Varying an antibody Fv against the anti-sigma F factor antagonist

The target was the anti-sigma F factor antagonist from Bacillota: MQLDFKVKNESLLVNFNGELDHHTAKYVRDKIDEAYADHNTNNIVIDLNNLNFMDSSGIGLLMGRYKIVTQKGGNLSIINVSPRVEKILKMSGILKIVNILDTDQADKFLRE

The starting binder was an antibody Fv: VH: QITLKESGPTLVKPTQTLTLTCTVSGFLLASSLMHWIRQPPGKALEWLGVIFTPEFMFYNAAFMSRLTITKDNSKNQVVLTMNNMDPVDTATYYCARFDNDQLGLLYWGQGTLVTVSS VL: DIQMTQSPSSLSASVGDRVTITCKASQDILDFLAWYQQKPGKAPKLLIYDASSRATGVPDRFSGSGYGTDFTFTISSLQPEDIATYFCQQLSPIPHTFGQGTKLEIK

Predicted structure:
Amino acid sequence: MQLDFKVKNESLLVNFNGELDHHTAKYVRDKIDEAYADHNTNNIVIDLNNLNFMDSSGIGLLMGRYKIVTQKGGNLSIINVSPRVEKILKMSGILKIVNILDTDQADKFLRE
Amino acid sequence: QITLKESGPTLVKPTQTLTLTCTVSGFLLASSLMHWIRQPPGKALEWLGVIFTPEFMFYNAAFMSRLTITKDNSKNQVVLTMNNMDPVDTATYYCARFDNDQLGLLYWGQGTLVTVSS
Amino acid sequence: DIQMTQSPSSLSASVGDRVTITCKASQDILDFLAWYQQKPGKAPKLLIYDASSRATGVPDRFSGSGYGTDFTFTISSLQPEDIATYFCQQLSPIPHTFGQGTKLEIK
């Protein structure tokens, strides 16, 4: 698992590269939290375009980041979700509180 | 071998609080999405809620005001608490585990019938 | 909430018959649909997920199809052990609602 970070429009963009499971979840959590503190942004946007696999361990990671972001008054959003990952997210109920940005919304965000 | 078992009282009086425990084995509870579902006698299944971490759970809005789901990973237990029971809450209560590969509720407990009556 | 409507509510058929059950969602759920079998006094058993994929160990005579709002569950050649109630469940938004069920009996 490799993470890439970028700051855009007061949001921390986090690119996931590889697999998110119970073996990698702690590393991913710790790196996102470090980058979020270091960049002092309000929002986090998770880009899942290069995510090869996610199990339910990814749900806990997202829920934890949601709690941290909303304590600062920010939002957590997700882009480029595969159909399989979307089903896992929907089953958990997390999409009641976290939004998947559609293609138009994601394109607007990714533009400067 | 994956097992789930619901336990708790089979008879509850109106207005009392129901507490049911789902005890699990054969998998890591901490990494599992756990659901509660009920079925009134002769009626459709009703989805009650889901829990993943002790801090994050989501409920069916119809039950939200009186429903609590908790999870104790060290005891392999998921607990359903429902306040202010009414005779219409008479049902078989199931815990179930979501399966990441087959994207559905693959594993269910045997269920426990709870009767709400004076 | 998304309403799931099954048809028929009950069905009687002979061994060897082709059996078809339908499920209609009140809103688009893509292919986020599962089918369960429930025998009397037992918990539901997952048969079909993703509208058309068989769960592990489920016989080939069970199949599903559909996308969006209209879904079909089929038993190609009914066996005596298939006597049960069958439910669909939508897996898109919470609450993950179930259909009212179809009770299947042998003539």

Binder residues carry the prefix H: or L: for the heavy or light chain, target residues carry none, and numbering is sequential along each chain. All structures and outcomes here were computed by a predictive model, not measured, and real binding may differ.

The site was mostly helical. The heavy chain covered S56 and a hydrophobic surface including I59, M63 and I88, and formed a salt bridge with R84. The light chain faced K87, K90 and K96, and both chains met around M91. Each round mutated the parent sequence, meaning the best design up to that point.

In round 1, carrying L:D50K and L:S92A, the binder was predicted to attach far less firmly. L:D50 had formed a salt bridge with K87, and L:S92 a hydrogen bond with K90. The variant could not be placed reliably, but lysine would probably repel K87, and alanine has no hydroxyl to offer K90.

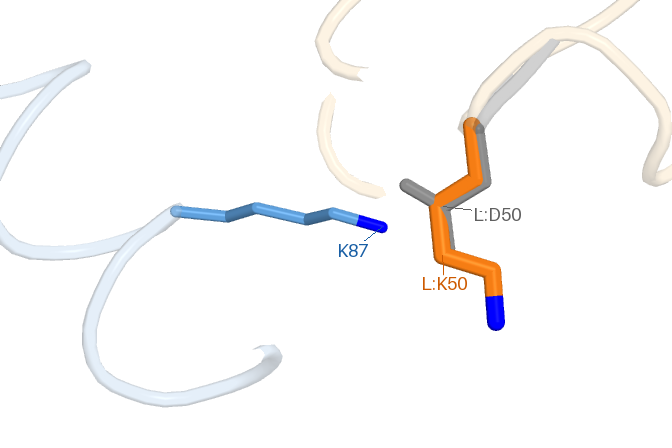
L:D50K is overlaid on the parent pose beside K87, with the old side chain gray, the new one orange and the target blue. These views use one predicted model apiece and draw its polar contacts as dashes; some don't hold up in repeat predictions, and the text doesn't count them.

Swapping in H:F56Q and L:H96A in round 2 was expected to leave a much weaker binder. H:F56 had rested against M63, while L:H96 had touched M91 and hydrogen-bonded to its backbone. No dependable structure emerged, so the loss of these ring contacts is only a likely explanation.

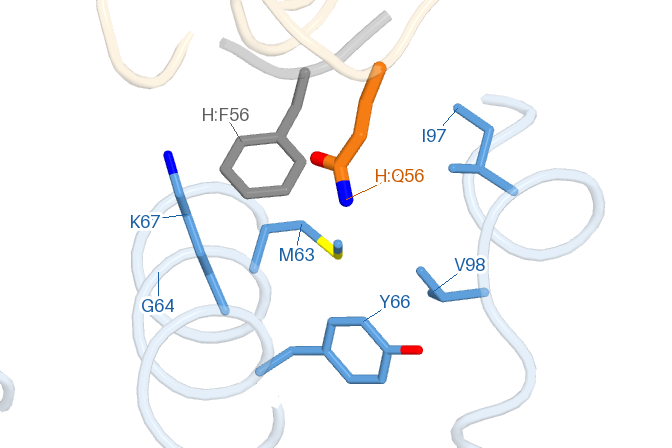
H:F56Q is shown with target residues including M63, K67 and I97.

Owing to H:F58H and H:N100R in round 3, the modelled complex weakened greatly. H:F58 had lain against M63, I94 and I97, and H:N100 had hydrogen-bonded to S56 and R84. The new arrangement was uncertain, but histidine may have been too polar for that patch, and arginine unwelcome near the positive R84.

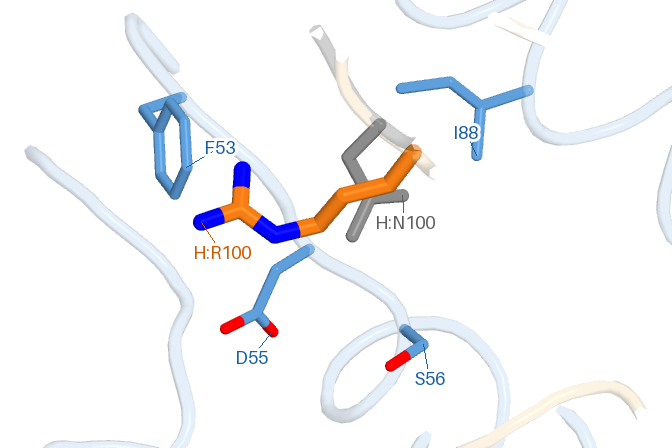
H:N100R is shown with F53, D55, S56 and I88.

In the presence of H:L103I and L:I94D in round 4, predicted binding appeared sharply diminished. H:L103 had packed against R84, K87 and I88, and L:I94 against G93 and K96. With no trustworthy pose to inspect, altered branching and the cost of burying an aspartate both remained possible causes.

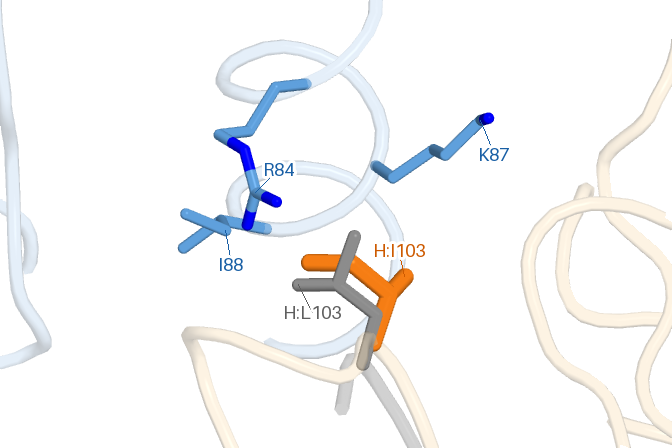
H:L103I is shown with R84, K87 and I88.

When H:F56R, H:F58L and L:S92Y were applied in round 5, computed binding went far down. Both phenylalanines had touched M63, and L:S92 had bonded to K90. The new contacts were unresolved, although removing both rings and adding a charge plausibly suited the hydrophobic patch poorly.

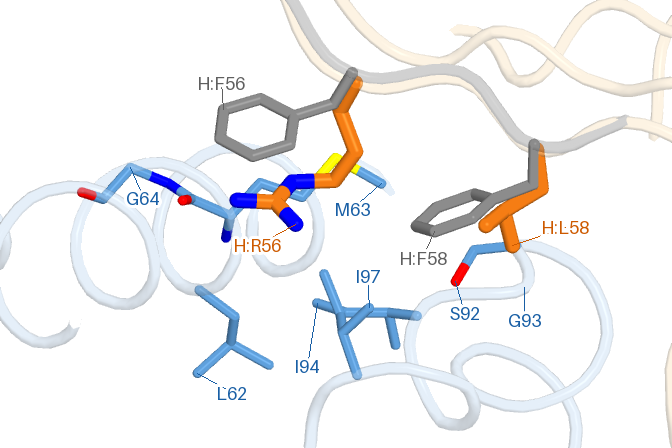
H:F56R and H:F58L are overlaid on the parent pose near M63, I94 and I97.

According to the prediction for round 6, H:F52V and L:S92Y appeared to boost binding greatly. The smaller valine kept contact with S56 and I59, gave up G60, and made a backbone hydrogen bond to S56, while the H:A30 backbone gained bonds to S56 and S57. L:Y92 packed against K90, where serine had hydrogen-bonded. Less bulk may have let the heavy loops settle closer, and an aromatic ring suits the aliphatic stem of lysine. Neither mutation was tested alone, and both entered the parent sequence.

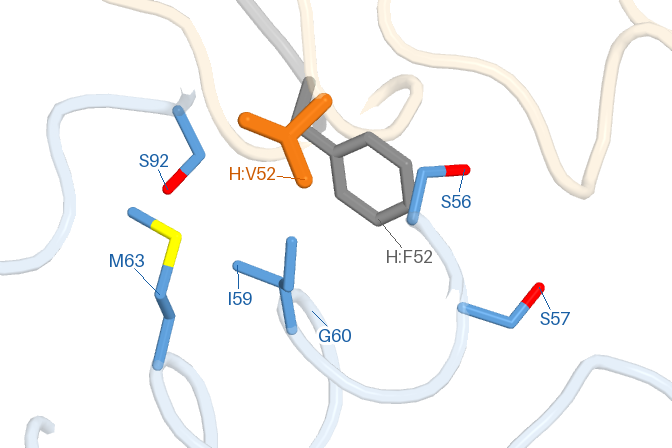
H:F52V is shown with target residues including S56, S57, I59 and G60.

Carrying H:V52T and L:H96E in round 7, the binder was expected to attach less firmly. Threonine still touched S56 and I59 but lost the backbone bond to S56. Glutamate made no lasting contact where histidine had held M91, which may explain part of the decline.

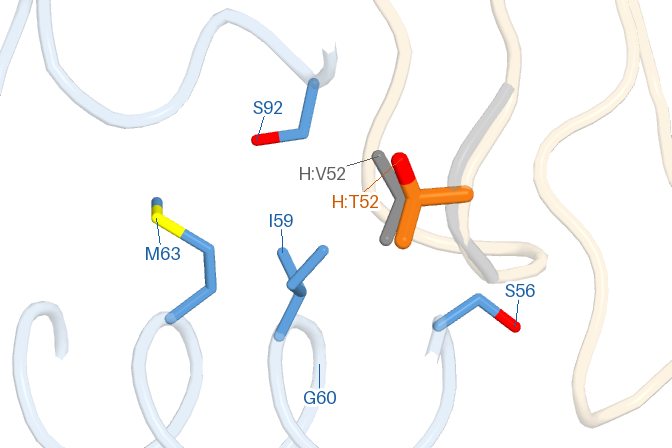
H:V52T is shown with target residues including S56 and I59.

Swapping in H:L33M, H:F58S and H:N100W in round 8 gave a stronger predicted binder. Asparagine had bonded to the M54 backbone and touched I88, whereas tryptophan spread across F53, D55, S56, I59 and I88, keeping the backbone bond to R84. H:M33 retained only S92, and H:S58 surrendered most of the phenylalanine's packing, but H:F56 now reached I59, G93 and I94. The new aromatic contacts may have outweighed those losses. All three mutations joined the parent sequence.

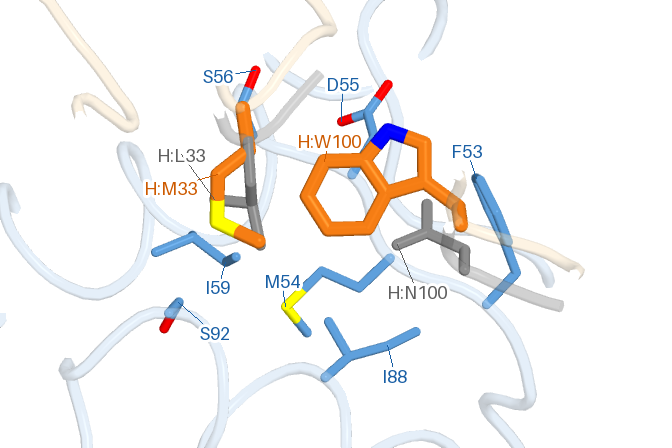
H:N100W and H:L33M are shown with target residues including F53, I59, I88 and S92.

Owing to L:L91V and L:P93S in round 9, the modelled complex strengthened. Valine preserved leucine's contact with M91, and serine hydrogen-bonded to K96 where proline had made no stable contact. H:M33 also gained M91, and H:V50 and H:V52 gained S92. The new bond, closer seating or both may have helped, and the pair was carried into the parent sequence.

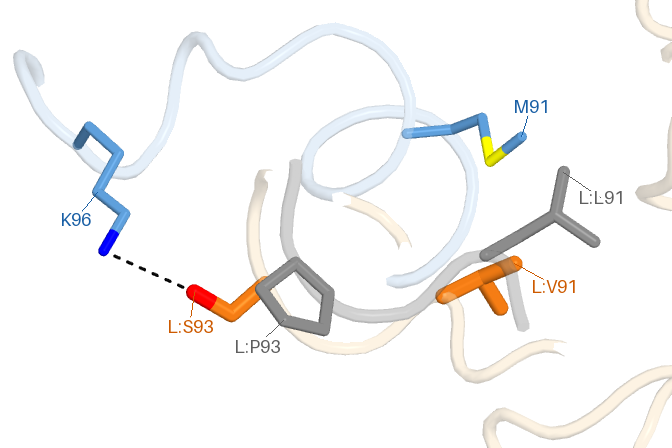
L:L91V and L:P93S are shown with M91 and K96.

In the presence of H:S31N and L:F32N in round 10, computed binding appeared essentially unaffected. H:N31 kept the backbone bond to S56 and added packing and a hydrogen bond with target residue H22. L:N32 exchanged packing along E86, K87 and K90 for a hydrogen bond to K87. Gain and loss perhaps cancelled, and the parent sequence was retained.

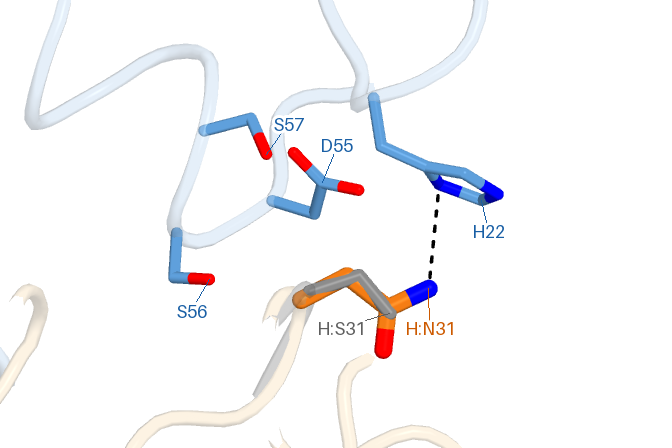
H:S31N is shown with target residues H22, D55, S56 and S57.

When H:S31T, H:S58H and L:H96V were applied in round 11, predicted binding went down. Threonine added contact with target H22, and H:H58 lay against G93 and K96 instead of bonding to the S92 backbone. L:V96 still touched M91 but could not reproduce histidine's bonds to the K90 and M91 backbone. Packing seemingly did not compensate for the lost hydrogen bonds.

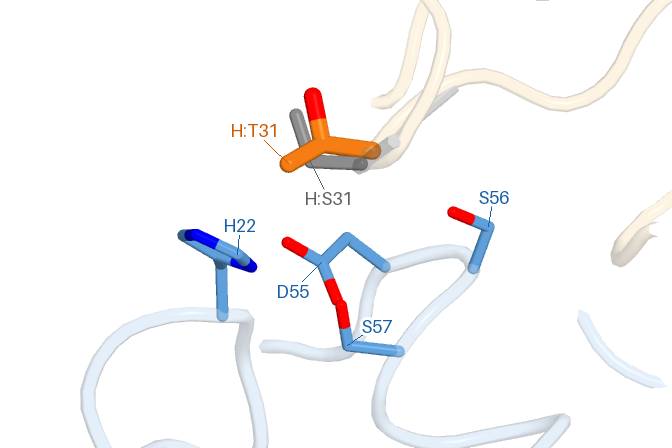
H:S31T is shown with target residues H22, D55, S56 and S57.

According to the calculation for round 12, H:S31R, H:V50Y and H:F98Y appeared to compromise binding severely. Yet arginine added a salt bridge with D55, and H:Y50 added bonds to the backbone of M91, S92 and G93. H:Y98 kept M91 but lost I88. The contacts did not readily explain so large a drop, though crowding or a buried hydroxyl might.

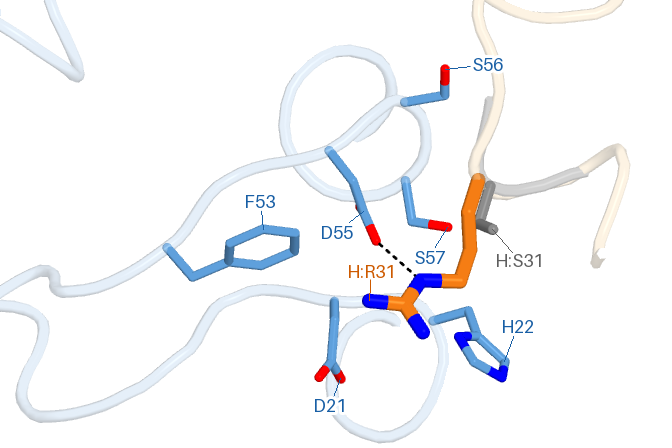
H:S31R is shown with target residues including H22, D55 and S56.

Carrying H:W100M and L:S93Y in round 13, the binder was predicted to attach less firmly. Methionine retained F53, D55 and I88 but no longer reached M54, S56 or I59, suggesting that a slender chain could not replace the broad indole. Tyrosine lost serine's bond to K96 and only grazed K90.

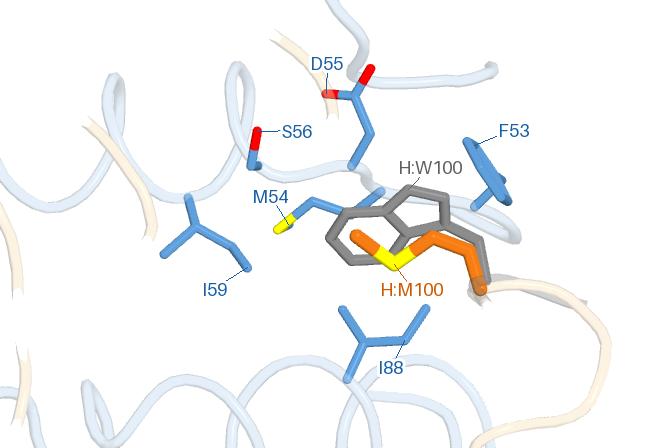
H:W100M is shown with F53, M54, D55, S56, I59 and I88.

Swapping in H:V52I and L:H96Q in round 14 was expected to leave a weaker binder. Isoleucine touched the same residues as valine, although nearby H:F56 lost S92 and I97. Glutamine kept the bond to the M91 backbone but lost the K90 bond and the M91 packing, so it seemed only a partial substitute for histidine.

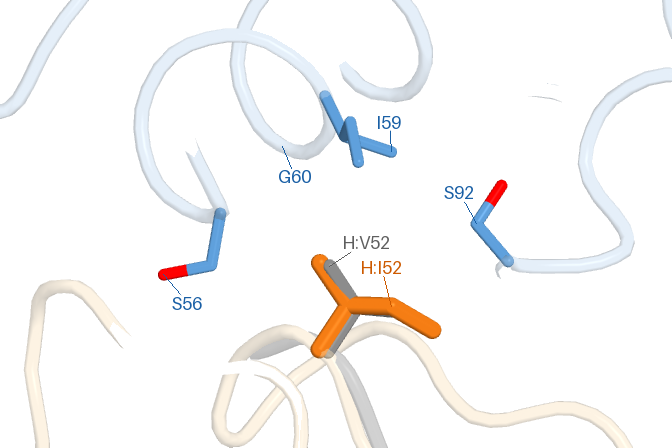
H:V52I is shown with S56, I59, G60 and S92.

Owing to H:T53L and H:F98W in round 15, the modelled complex weakened greatly. Leucine packed against I59 and G60, where threonine had merely brushed the target. However, H:W98 lost I88, H:W100 lost I59 and H:V50 lost S92, suggesting that the added bulk disturbed neighbouring contacts.

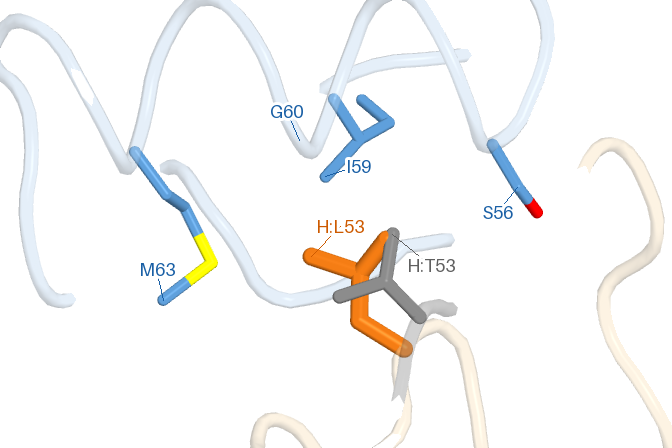
H:T53L is shown with S56, I59, G60 and M63.

In the presence of H:E55V, H:F98Y and H:L105V in round 16, predicted binding appeared much diminished. H:V55, like the glutamate before it, scarcely reached K67, and H:V105 lost leucine's marginal contact with M91. H:Y98 again lost I88, consistent with a hydroxyl fitting poorly there, although its effect was never isolated.

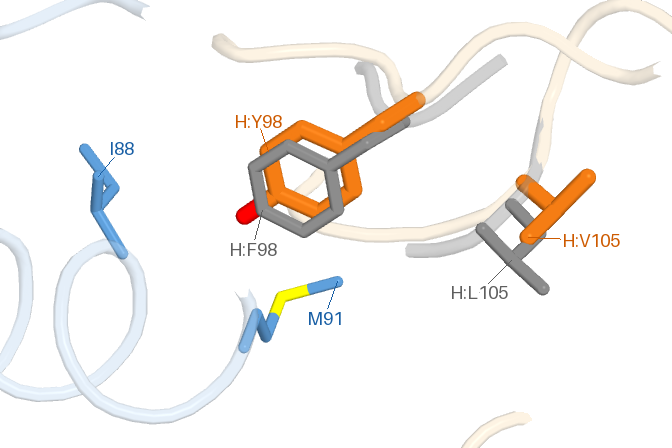
H:F98Y and H:L105V are shown with I88 and M91.

The best design overall came from round 9 and combined H:L33M, H:F52V, H:F58S, H:N100W, L:L91V, L:S92Y and L:P93S. Its interface was modelled with confidence, and it was predicted to bind far better than the starting Fv.

Its sequence was: VH: QITLKESGPTLVKPTQTLTLTCTVSGFLLASSMMHWIRQPPGKALEWLGVIVTPEFMSYNAAFMSRLTITKDNSKNQVVLTMNNMDPVDTATYYCARFDWDQLGLLYWGQGTLVTVSS VL: DIQMTQSPSSLSASVGDRVTITCKASQDILDFLAWYQQKPGKAPKLLIYDASSRATGVPDRFSGSGYGTDFTFTISSLQPEDIATYFCQQVYSIPHTFGQGTKLEIK

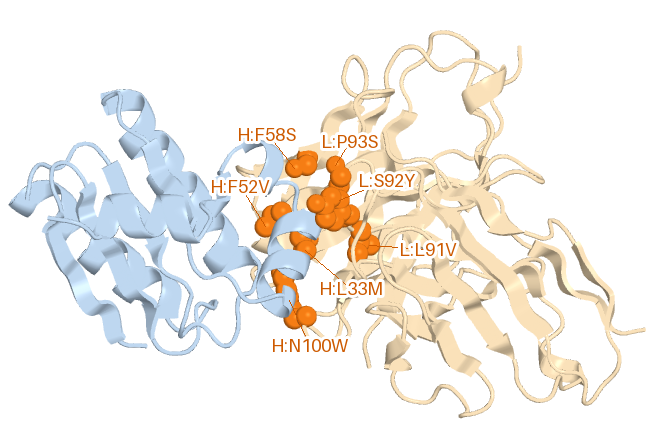
The final complex is shown with the target pale blue, the binder pale orange and the side chains that differ from the start as orange spheres.

Against this target, the predictions favored aromatic side chains matched to the hydrophobic surface: H:W100 across F53, I59 and I88, H:F98 against I88 and M91, and H:F56 against M63, I94 and I97. They favored compact neighbours such as H:V52, H:S58 and L:V91, with the first heavy-chain loop offering its backbone to S56. Along the basic edge, the preferred design paired H:D101 with R84, L:D31 and L:D50 with K87, L:Y92 with K90 and L:S93 with K96, while L:H96 both packed against M91 and bonded to its backbone.

The predictions disfavored variants that replaced L:H96, enlarged H:F98, shrank H:W100, made H:F56 polar, or put positive charge near R84 or K87. Because mutations always came in groups, each of these preferences is an inference. Taken together, they favored a close fit around M91 and S56 over added bulk.